User: The target is nucleoside 2-deoxyribosyltransferase from Caballeronia sordidicola: MEQCGASPSEAARIIDRAIFALDTYQLLRCCDVVVANLNGRVPDEGTIVEATLAWHSGKPLVLYKTDVRSMLGGSDNPMVTGLGDFESINDLSALPAAVERVVAIHSSEKLSETMEFGASIAALRDKNDSVCAVAAVLYQNKHPKK

The starting design is a 63-residue minibinder: MARRRRVAFYSNSSNRRDALLGEGADRAPTPDDILYAEVKEALEKAEGSNFVLRPTLSSARAR

Co-folded model of the target and the binder:
């Protein structure tokens, strides 16, 4: 039997589904490029999810972060920084150029490229320690001049 | 001129539910509202004019 009318918790769940669906639809179907603000005590988890969806779908993505704590030995999480190809802007005056750059170089192949790189590292780790495997992949990276 | 780009801006927002329901539309600007306005201004000054979409929340606050 269906719940009769929307209880407060049922209404909240319906609204949560609407937020997710609308936000996801706007991200995937209603924009040409995504800008994600990673500032804050910790990056907003919703923003990270949205940046991840943009990356996975091949949508051009700019990361914005002004926090300089990583300069003091703290490091950003590579699962987040990798979404922006390990680049971000720290000044809004750079934002228009960054948008043009990511649109111009956008790659629907980013996932495939990452998978190929990861597979190469995994294969070499079976034969070498982790440091050697990473170094070997970086030098064996299929540059046209090899 | 260059073609307009639709830019979706995603930032920390604790009020997505209120934005969807149209609640709280007349409150004072939050730091996130201020950042959105700065992002929008930066992008609108650029040739190629950008439309800045603030998903869910920006619909309730865009005026």

Where do they meet?

Advisor: The binder's first strand pairs with the target strand running from Val33 to Asn37. Its first helix lies against target Ile15 and Ile19, and its second covers target Leu92, Leu95 and Pro96. All structures and binding effects here are model predictions, so experiments might disagree.

User: Taking the starting design as the reference, would V7L, Y10F and P55V help or hurt the interaction?

Advisor: Hurt, and badly, in the prediction. Binder Tyr10 rests against target Leu27, Val34 and Glu50 and hydrogen-bonds to the Leu27 backbone. Phenylalanine, lacking the hydroxyl, loses these contacts and the strand pairing there. Binder Leu7 only grazes the target, as does position 55 before and after, and the pose shifts. No single mutation can be blamed.

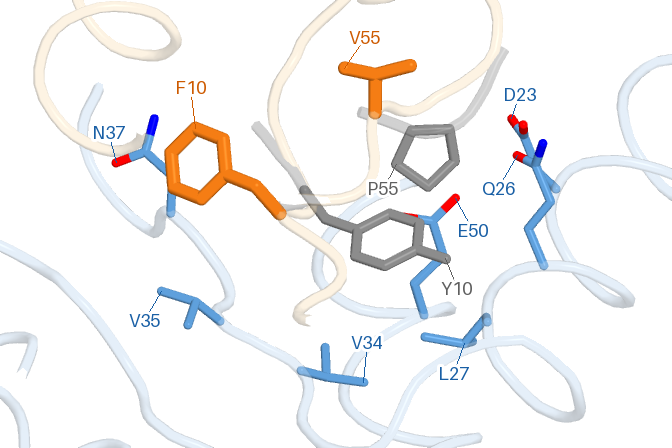
Y10F and P55V near target Gln26, Leu27, Val34 and Glu50, with old side chains gray, new ones orange and target residues blue. These views use one predicted model apiece and draw its polar contacts as dashes; the text follows the consensus of the predictions, so the two can differ.

User: Does binding survive A42I intact?

Advisor: Yes, and it is predicted to improve. Ala42, in the binder's second helix, hardly reaches target Leu92 and Pro96, whereas isoleucine sits against both, probably filling a hydrophobic gap. This becomes the reference.

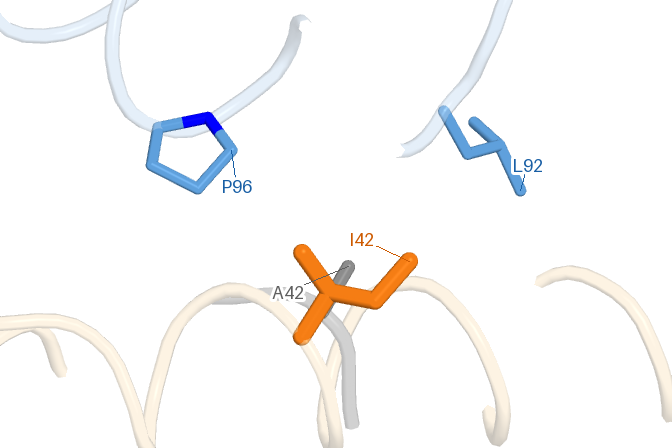
A42I beside target Leu92 and Pro96.

User: What happens to binding if we go with A8R, F9L, N50R and L57I?

Advisor: It improves in the model. Binder Arg8 keeps alanine's strand pairing and adds hydrogen bonds to the backbone of target Gln26 and Cys30. Binder Arg50 gains a salt bridge to target Glu100, and position 57, previously unengaged, meets target Ile19, Leu22 and Asp23. Binder Leu9 keeps target Val35 but gives up Asn37. The credit cannot be divided, and all four enter the reference.

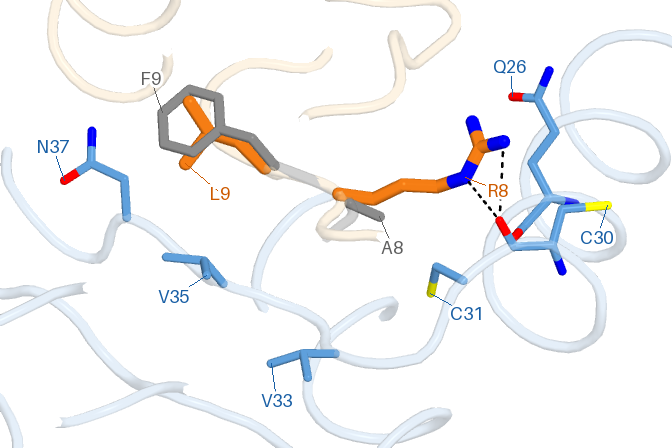
A8R and F9L with target Gln26, Cys30, Val35 and Asn37.

User: In the computational model, does R5I tighten or loosen the complex?

Advisor: It loosens the modelled complex. Binder Arg5 forms a salt bridge with target Glu100 and leans on Val103, while isoleucine only brushes them. Losing that charge pair is the likely cost.

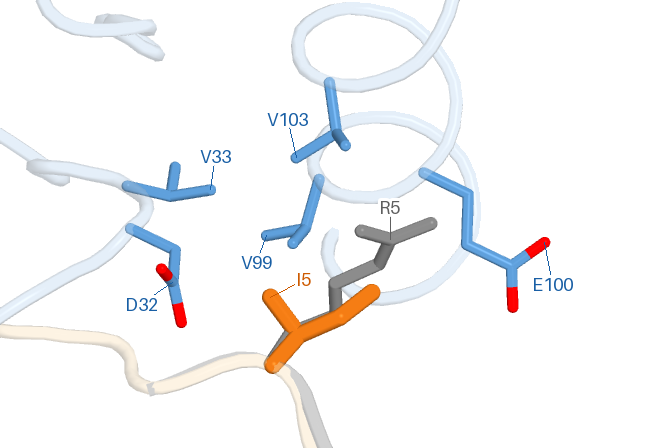
R5I near target Asp32, Glu100 and Val103.

User: Can you tell me whether R16L, I42W, A46L and R50N improve or worsen binding?

Advisor: They greatly worsen predicted binding. Binder Leu16 loses arginine's contact with target Ile19, and binder Asn50 loses the bridge to target Glu100. The binder's larger Trp42 and Leu46 give up close contact with target Pro96, which suggests they are too bulky, though this trial isolates neither.

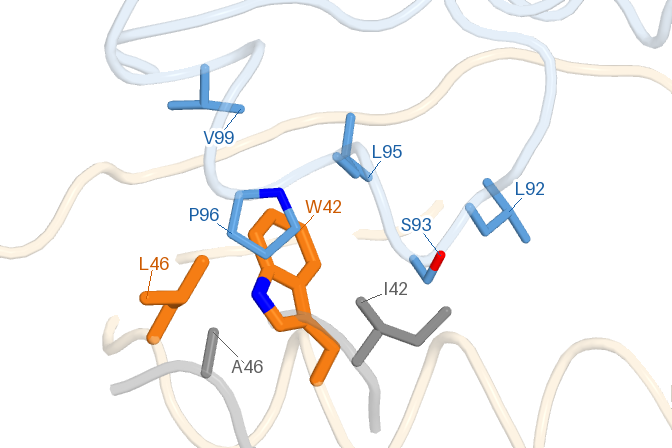
I42W and A46L near target Leu92, Leu95 and Pro96.

User: Would R4K, R8A and I57A help or hurt?

Advisor: Hurt, the model says. Binder Ala8 keeps the strand pairing but cannot make arginine's side-chain hydrogen bonds, and binder Ala57 falls short of target Ile19, Leu22 and Asp23. Binder position 4 skims target Asp32 either way. Any of the three could contribute.

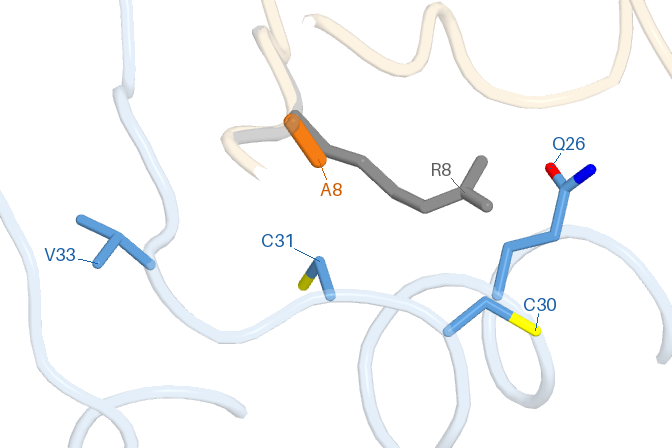
R8A beside target Gln26, Cys30 and Cys31.

User: Does binding survive I42W, L43M, R50H and F51V intact?

Advisor: No, it is predicted to weaken sharply. In the reference, these positions hold the target helix from Leu92 to Glu100 through nonpolar contacts and a salt bridge. The mutant cannot be placed reliably, so its contacts are unknown. Disruption of that patch is a plausible cause.

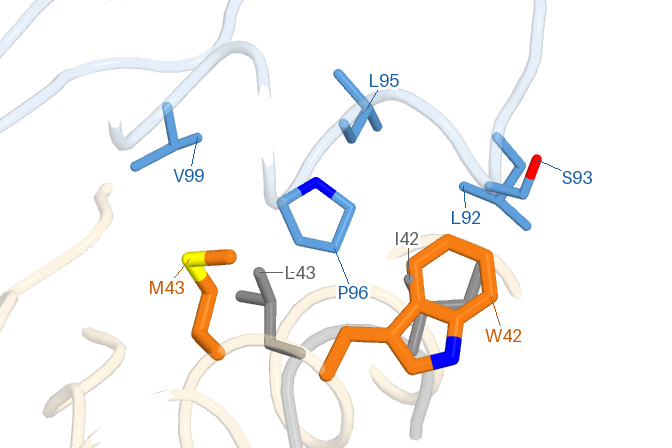
I42W and L43M with target Leu92, Leu95 and Pro96.

User: What happens with R4K alone?

Advisor: Predicted binding gets weaker. Both side chains are positive, and from this binder loop both make only glancing contact with target Asp32. The contacts do not explain the result.

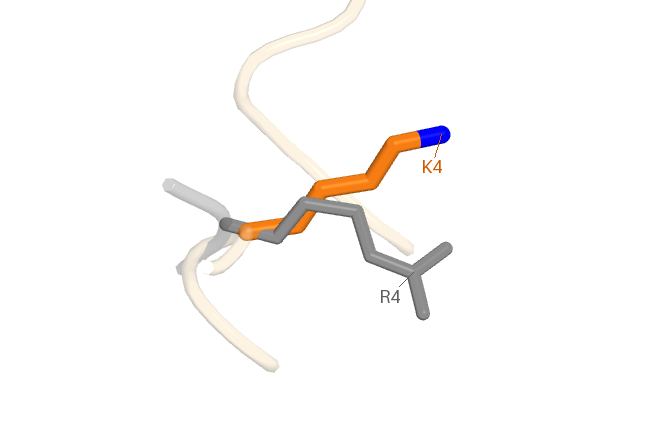
R4K, with no target residue close enough to draw.

User: Does I57V tighten or loosen the modelled complex?

Advisor: Neither; computed binding is about the same. Valine, in the binder's third helix, lets go of target Ile19 and Asp23 but keeps Leu22 and gains a backbone hydrogen bond to Gln26. A smaller branched side chain seems sufficient. The reference keeps Ile57.

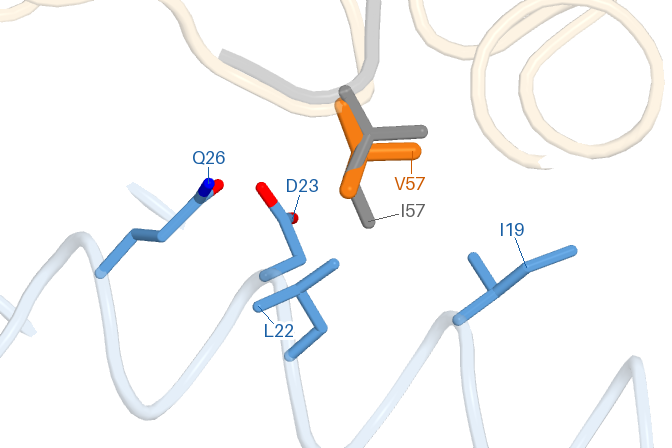
I57V among target Ile19, Leu22, Asp23 and Gln26.

User: Can you tell me whether L9I, R16W and V39T improve or worsen binding?

Advisor: Neither; the prediction looks neutral. Binder Ile9 still meets target Val35, and binder Trp16 still meets target Ile19. Binder Thr39 has less hold than valine on target Leu92 and Leu95, while binder Val7 gains target Val99. Gains and losses may cancel, and the reference stays.

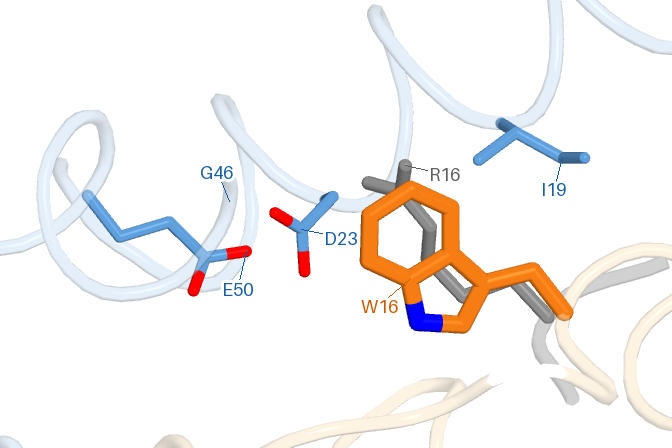
R16W near target Ile19, Asp23 and Glu50.

User: Would Y10R help or hurt the interaction?

Advisor: It is expected to hurt. Binder Arg10 keeps the strand pairing and forms salt bridges with target Asp44 and Glu50, but abandons tyrosine's contacts with target Leu27 and Val34. Binder Arg8 also rearranges. The new charge pairs apparently cannot replace a well-seated aromatic ring.

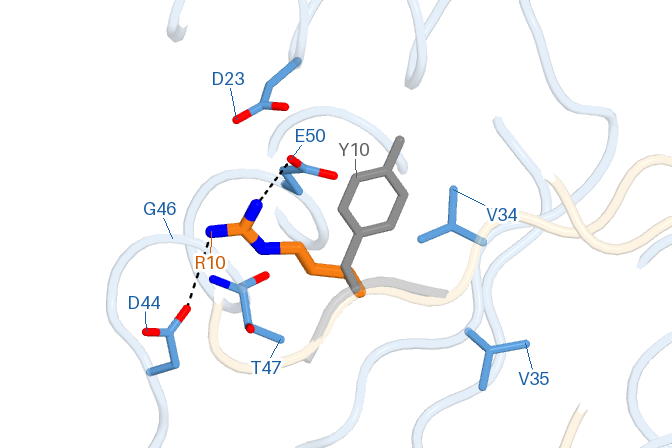
Y10R with target Val34, Asp44, Thr47 and Glu50.

User: Does binding survive S11F, L20F, V39S and L43I intact?

Advisor: No, it weakens greatly in the model. Binder Phe11 loses serine's hydrogen bonds to target Asn37 and Thr47. Binder Ser39 scarcely reaches target Leu92 and Leu95, and binder Ile43 drops target Pro96. Binder Phe20 fits more closely than leucine against the target helix around Ile19, but the losses seem to dominate.

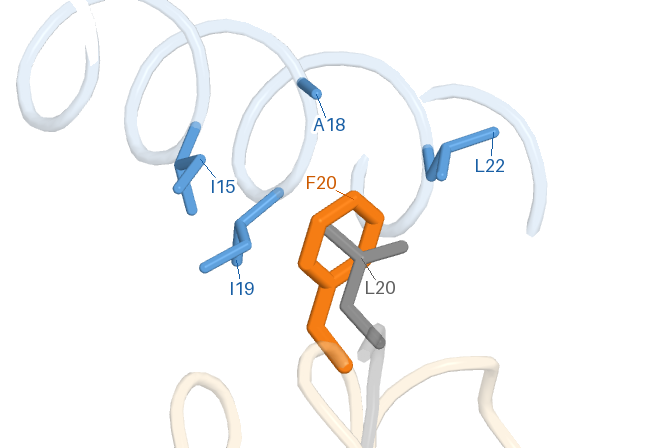
L20F beside target Ile15, Ala18, Ile19 and Leu22.

User: What happens if we go with L20F, A28P and S59Q?

Advisor: Predicted binding improves. Binder Phe20 lies across target Ile15, Ala18, Ile19 and Leu22, a hydrophobic surface that leucine only skims. Binder positions 28 and 59 make no lasting target contact before or after. The ring is a plausible contributor, but indirect effects of the other two cannot be excluded. All three join the reference.

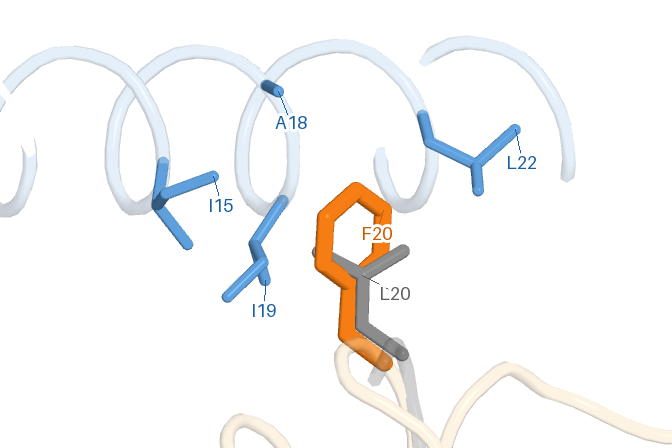
L20F facing target Ile15, Ala18, Ile19 and Leu22.

User: In the model, does A62L tighten or loosen the complex?

Advisor: Neither; the modelled complex is about as tight as before. Neither side chain engages the target from this spot in the binder's third helix, so the added bulk presumably has nothing to cover. Ala62 stays.

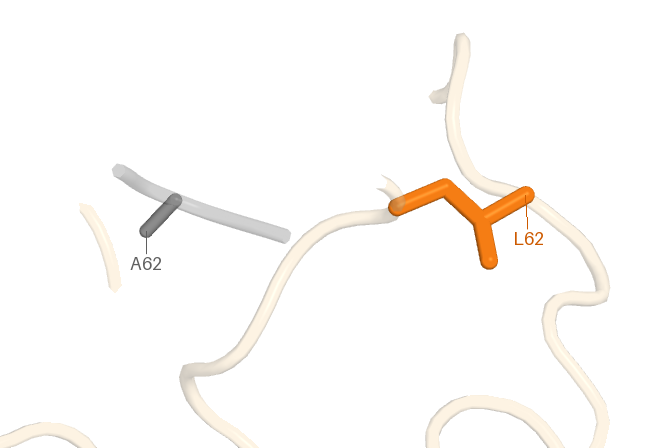
A62L, with the old binder laid onto the new pose and no target residue close enough to draw.

User: Can you tell me whether R5I, N12D and A25K improve or worsen binding?

Advisor: Neither; they are predicted to be neutral. Binder Ile5 keeps arginine's contact with target Val103 but not Asp32. Binder Asp12 brings a like charge near target Asp44 without evident net cost, and binder position 25 stays off the interface. None is carried forward.

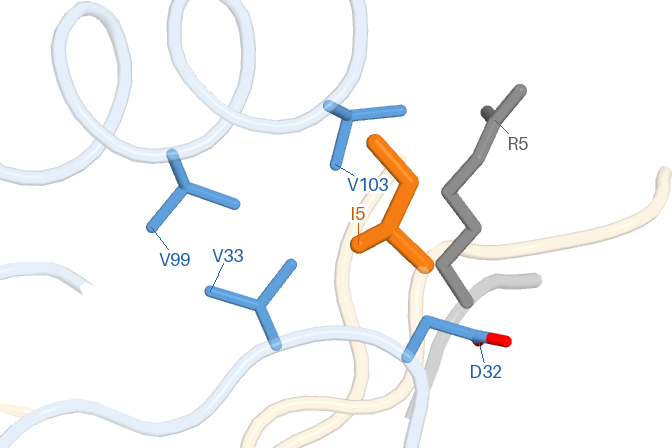
R5I near target Asp32, Val99 and Val103.

User: Would R17E, I42A, R50Y and F51Q help or hurt?

Advisor: Hurt, by a large predicted margin. Charge reversal at binder position 17 removes the salt bridge to target Asp16, and binder Tyr50 offers target Glu100 a hydrogen bond in place of another bridge. Binder Ala42 loses target Pro96, and binder Gln51 gives up phenylalanine's hold on target Val99, Glu100 and Val103. The pose shifts, perhaps because several anchors go together.

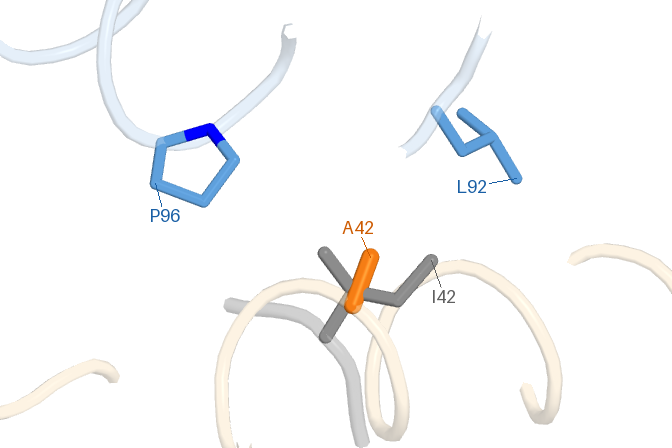
I42A beside target Leu92 and Pro96.

User: Does binding survive R6V, S13D, F20V and I57W intact?

Advisor: No, computed binding weakens. Binder Val6 keeps the strand pairing but loses the salt bridge to target Asp32, and binder Asp13 loses serine's hydrogen bonds to target Asp44. Of phenylalanine's contacts, binder Val20 retains only target Ile19. Binder Trp57 adds hydrogen bonds to target Leu22 and Gln26, apparently too little to compensate.

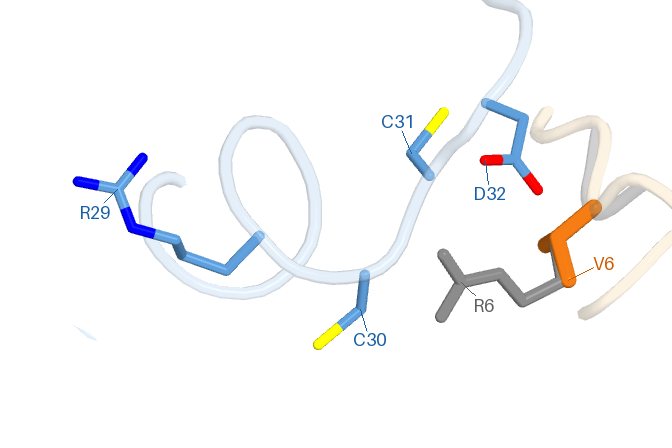
R6V with target Cys30, Cys31 and Asp32.

User: What happens with R5I alone on the current reference?

Advisor: Nothing really; predicted binding is roughly unchanged, and the reference stays. Both side chains contact target Val103. In the earlier trial of this mutation alone, binder Arg5 has a salt bridge with target Glu100 to lose. Here it has none, which may explain the difference.

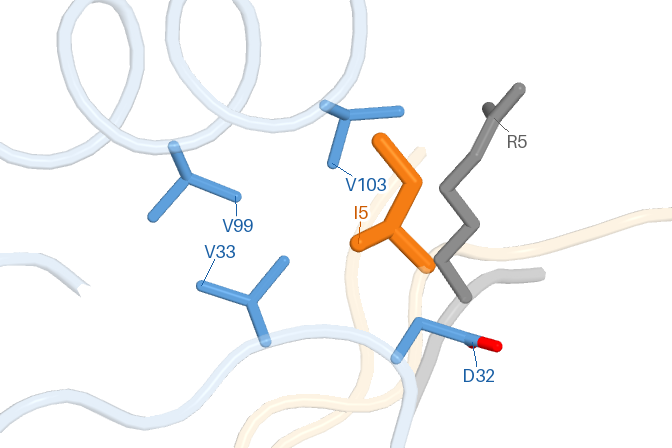
R5I beside target Asp32, Val33 and Val103.

User: Can you tell me whether Y10K, E38M and L43V improve or worsen binding?

Advisor: They worsen it in the prediction. Binder Lys10 forms a salt bridge with target Glu50 but leaves Leu27 and Val34, much as arginine does. Binder Met38 keeps the contact with target Leu92, and binder Val43 gains target Leu95. Losing the tyrosine is the likeliest cause, though it is not isolated here.

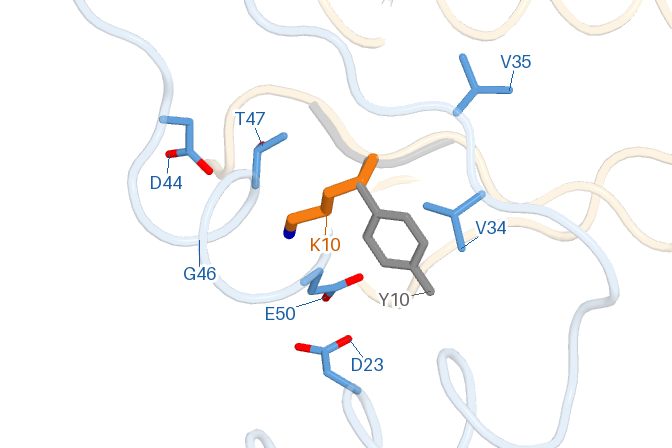
Y10K with target Val34, Gly46, Thr47 and Glu50.

User: Which design comes out best, and what does this target want?

Advisor: The best carries A8R, F9L, L20F, A28P, A42I, N50R, L57I and S59Q. It is predicted to bind far better than the start, with a confidently modelled interface.

Its sequence is: MARRRRVRLYSNSSNRRDAFLGEGADRPPTPDDILYAEVKEILEKAEGSRFVLRPTISQARAR

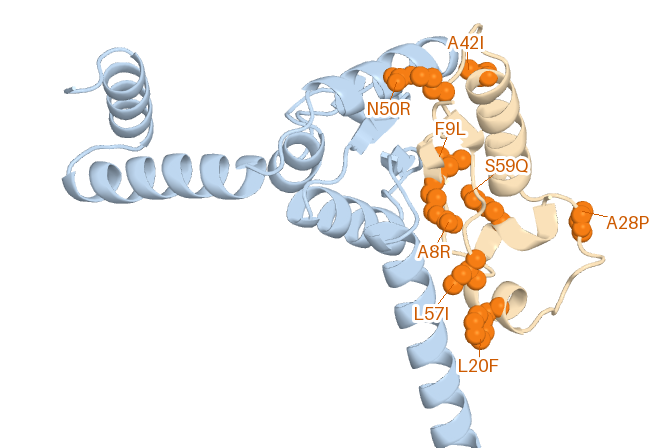
The whole final complex, with the target pale blue, the binder pale orange and side chains that differ from the start as orange spheres.

The predictions favor a paired strand with hydrophobic contacts on either side. On that binder strand, Tyr10 covers target Leu27 and Val34, Arg8 reaches the target backbone, and Arg6 pairs with target Asp32. Just beyond, the binder's small, polar Ser11 and Ser13 supply hydrogen bonds.

On one side, they favor binder Phe20 and a branched residue at position 57, isoleucine or valine, against the target helix around Ile19 and Leu22. On the other, they favor binder Ile42, the only gain traced to a single mutation, on target Leu92 and Pro96, with binder Phe51 farther along that helix. Binder Arg17 and Arg50 complement target Asp16 and Glu100.

The predictions argue against trading binder Tyr10 for a positive residue and, for unclear reasons, against R4K. Tryptophan at binder position 42, serine at 39 and replacements of Arg50 also look unfavorable, although that evidence comes only from combined mutations.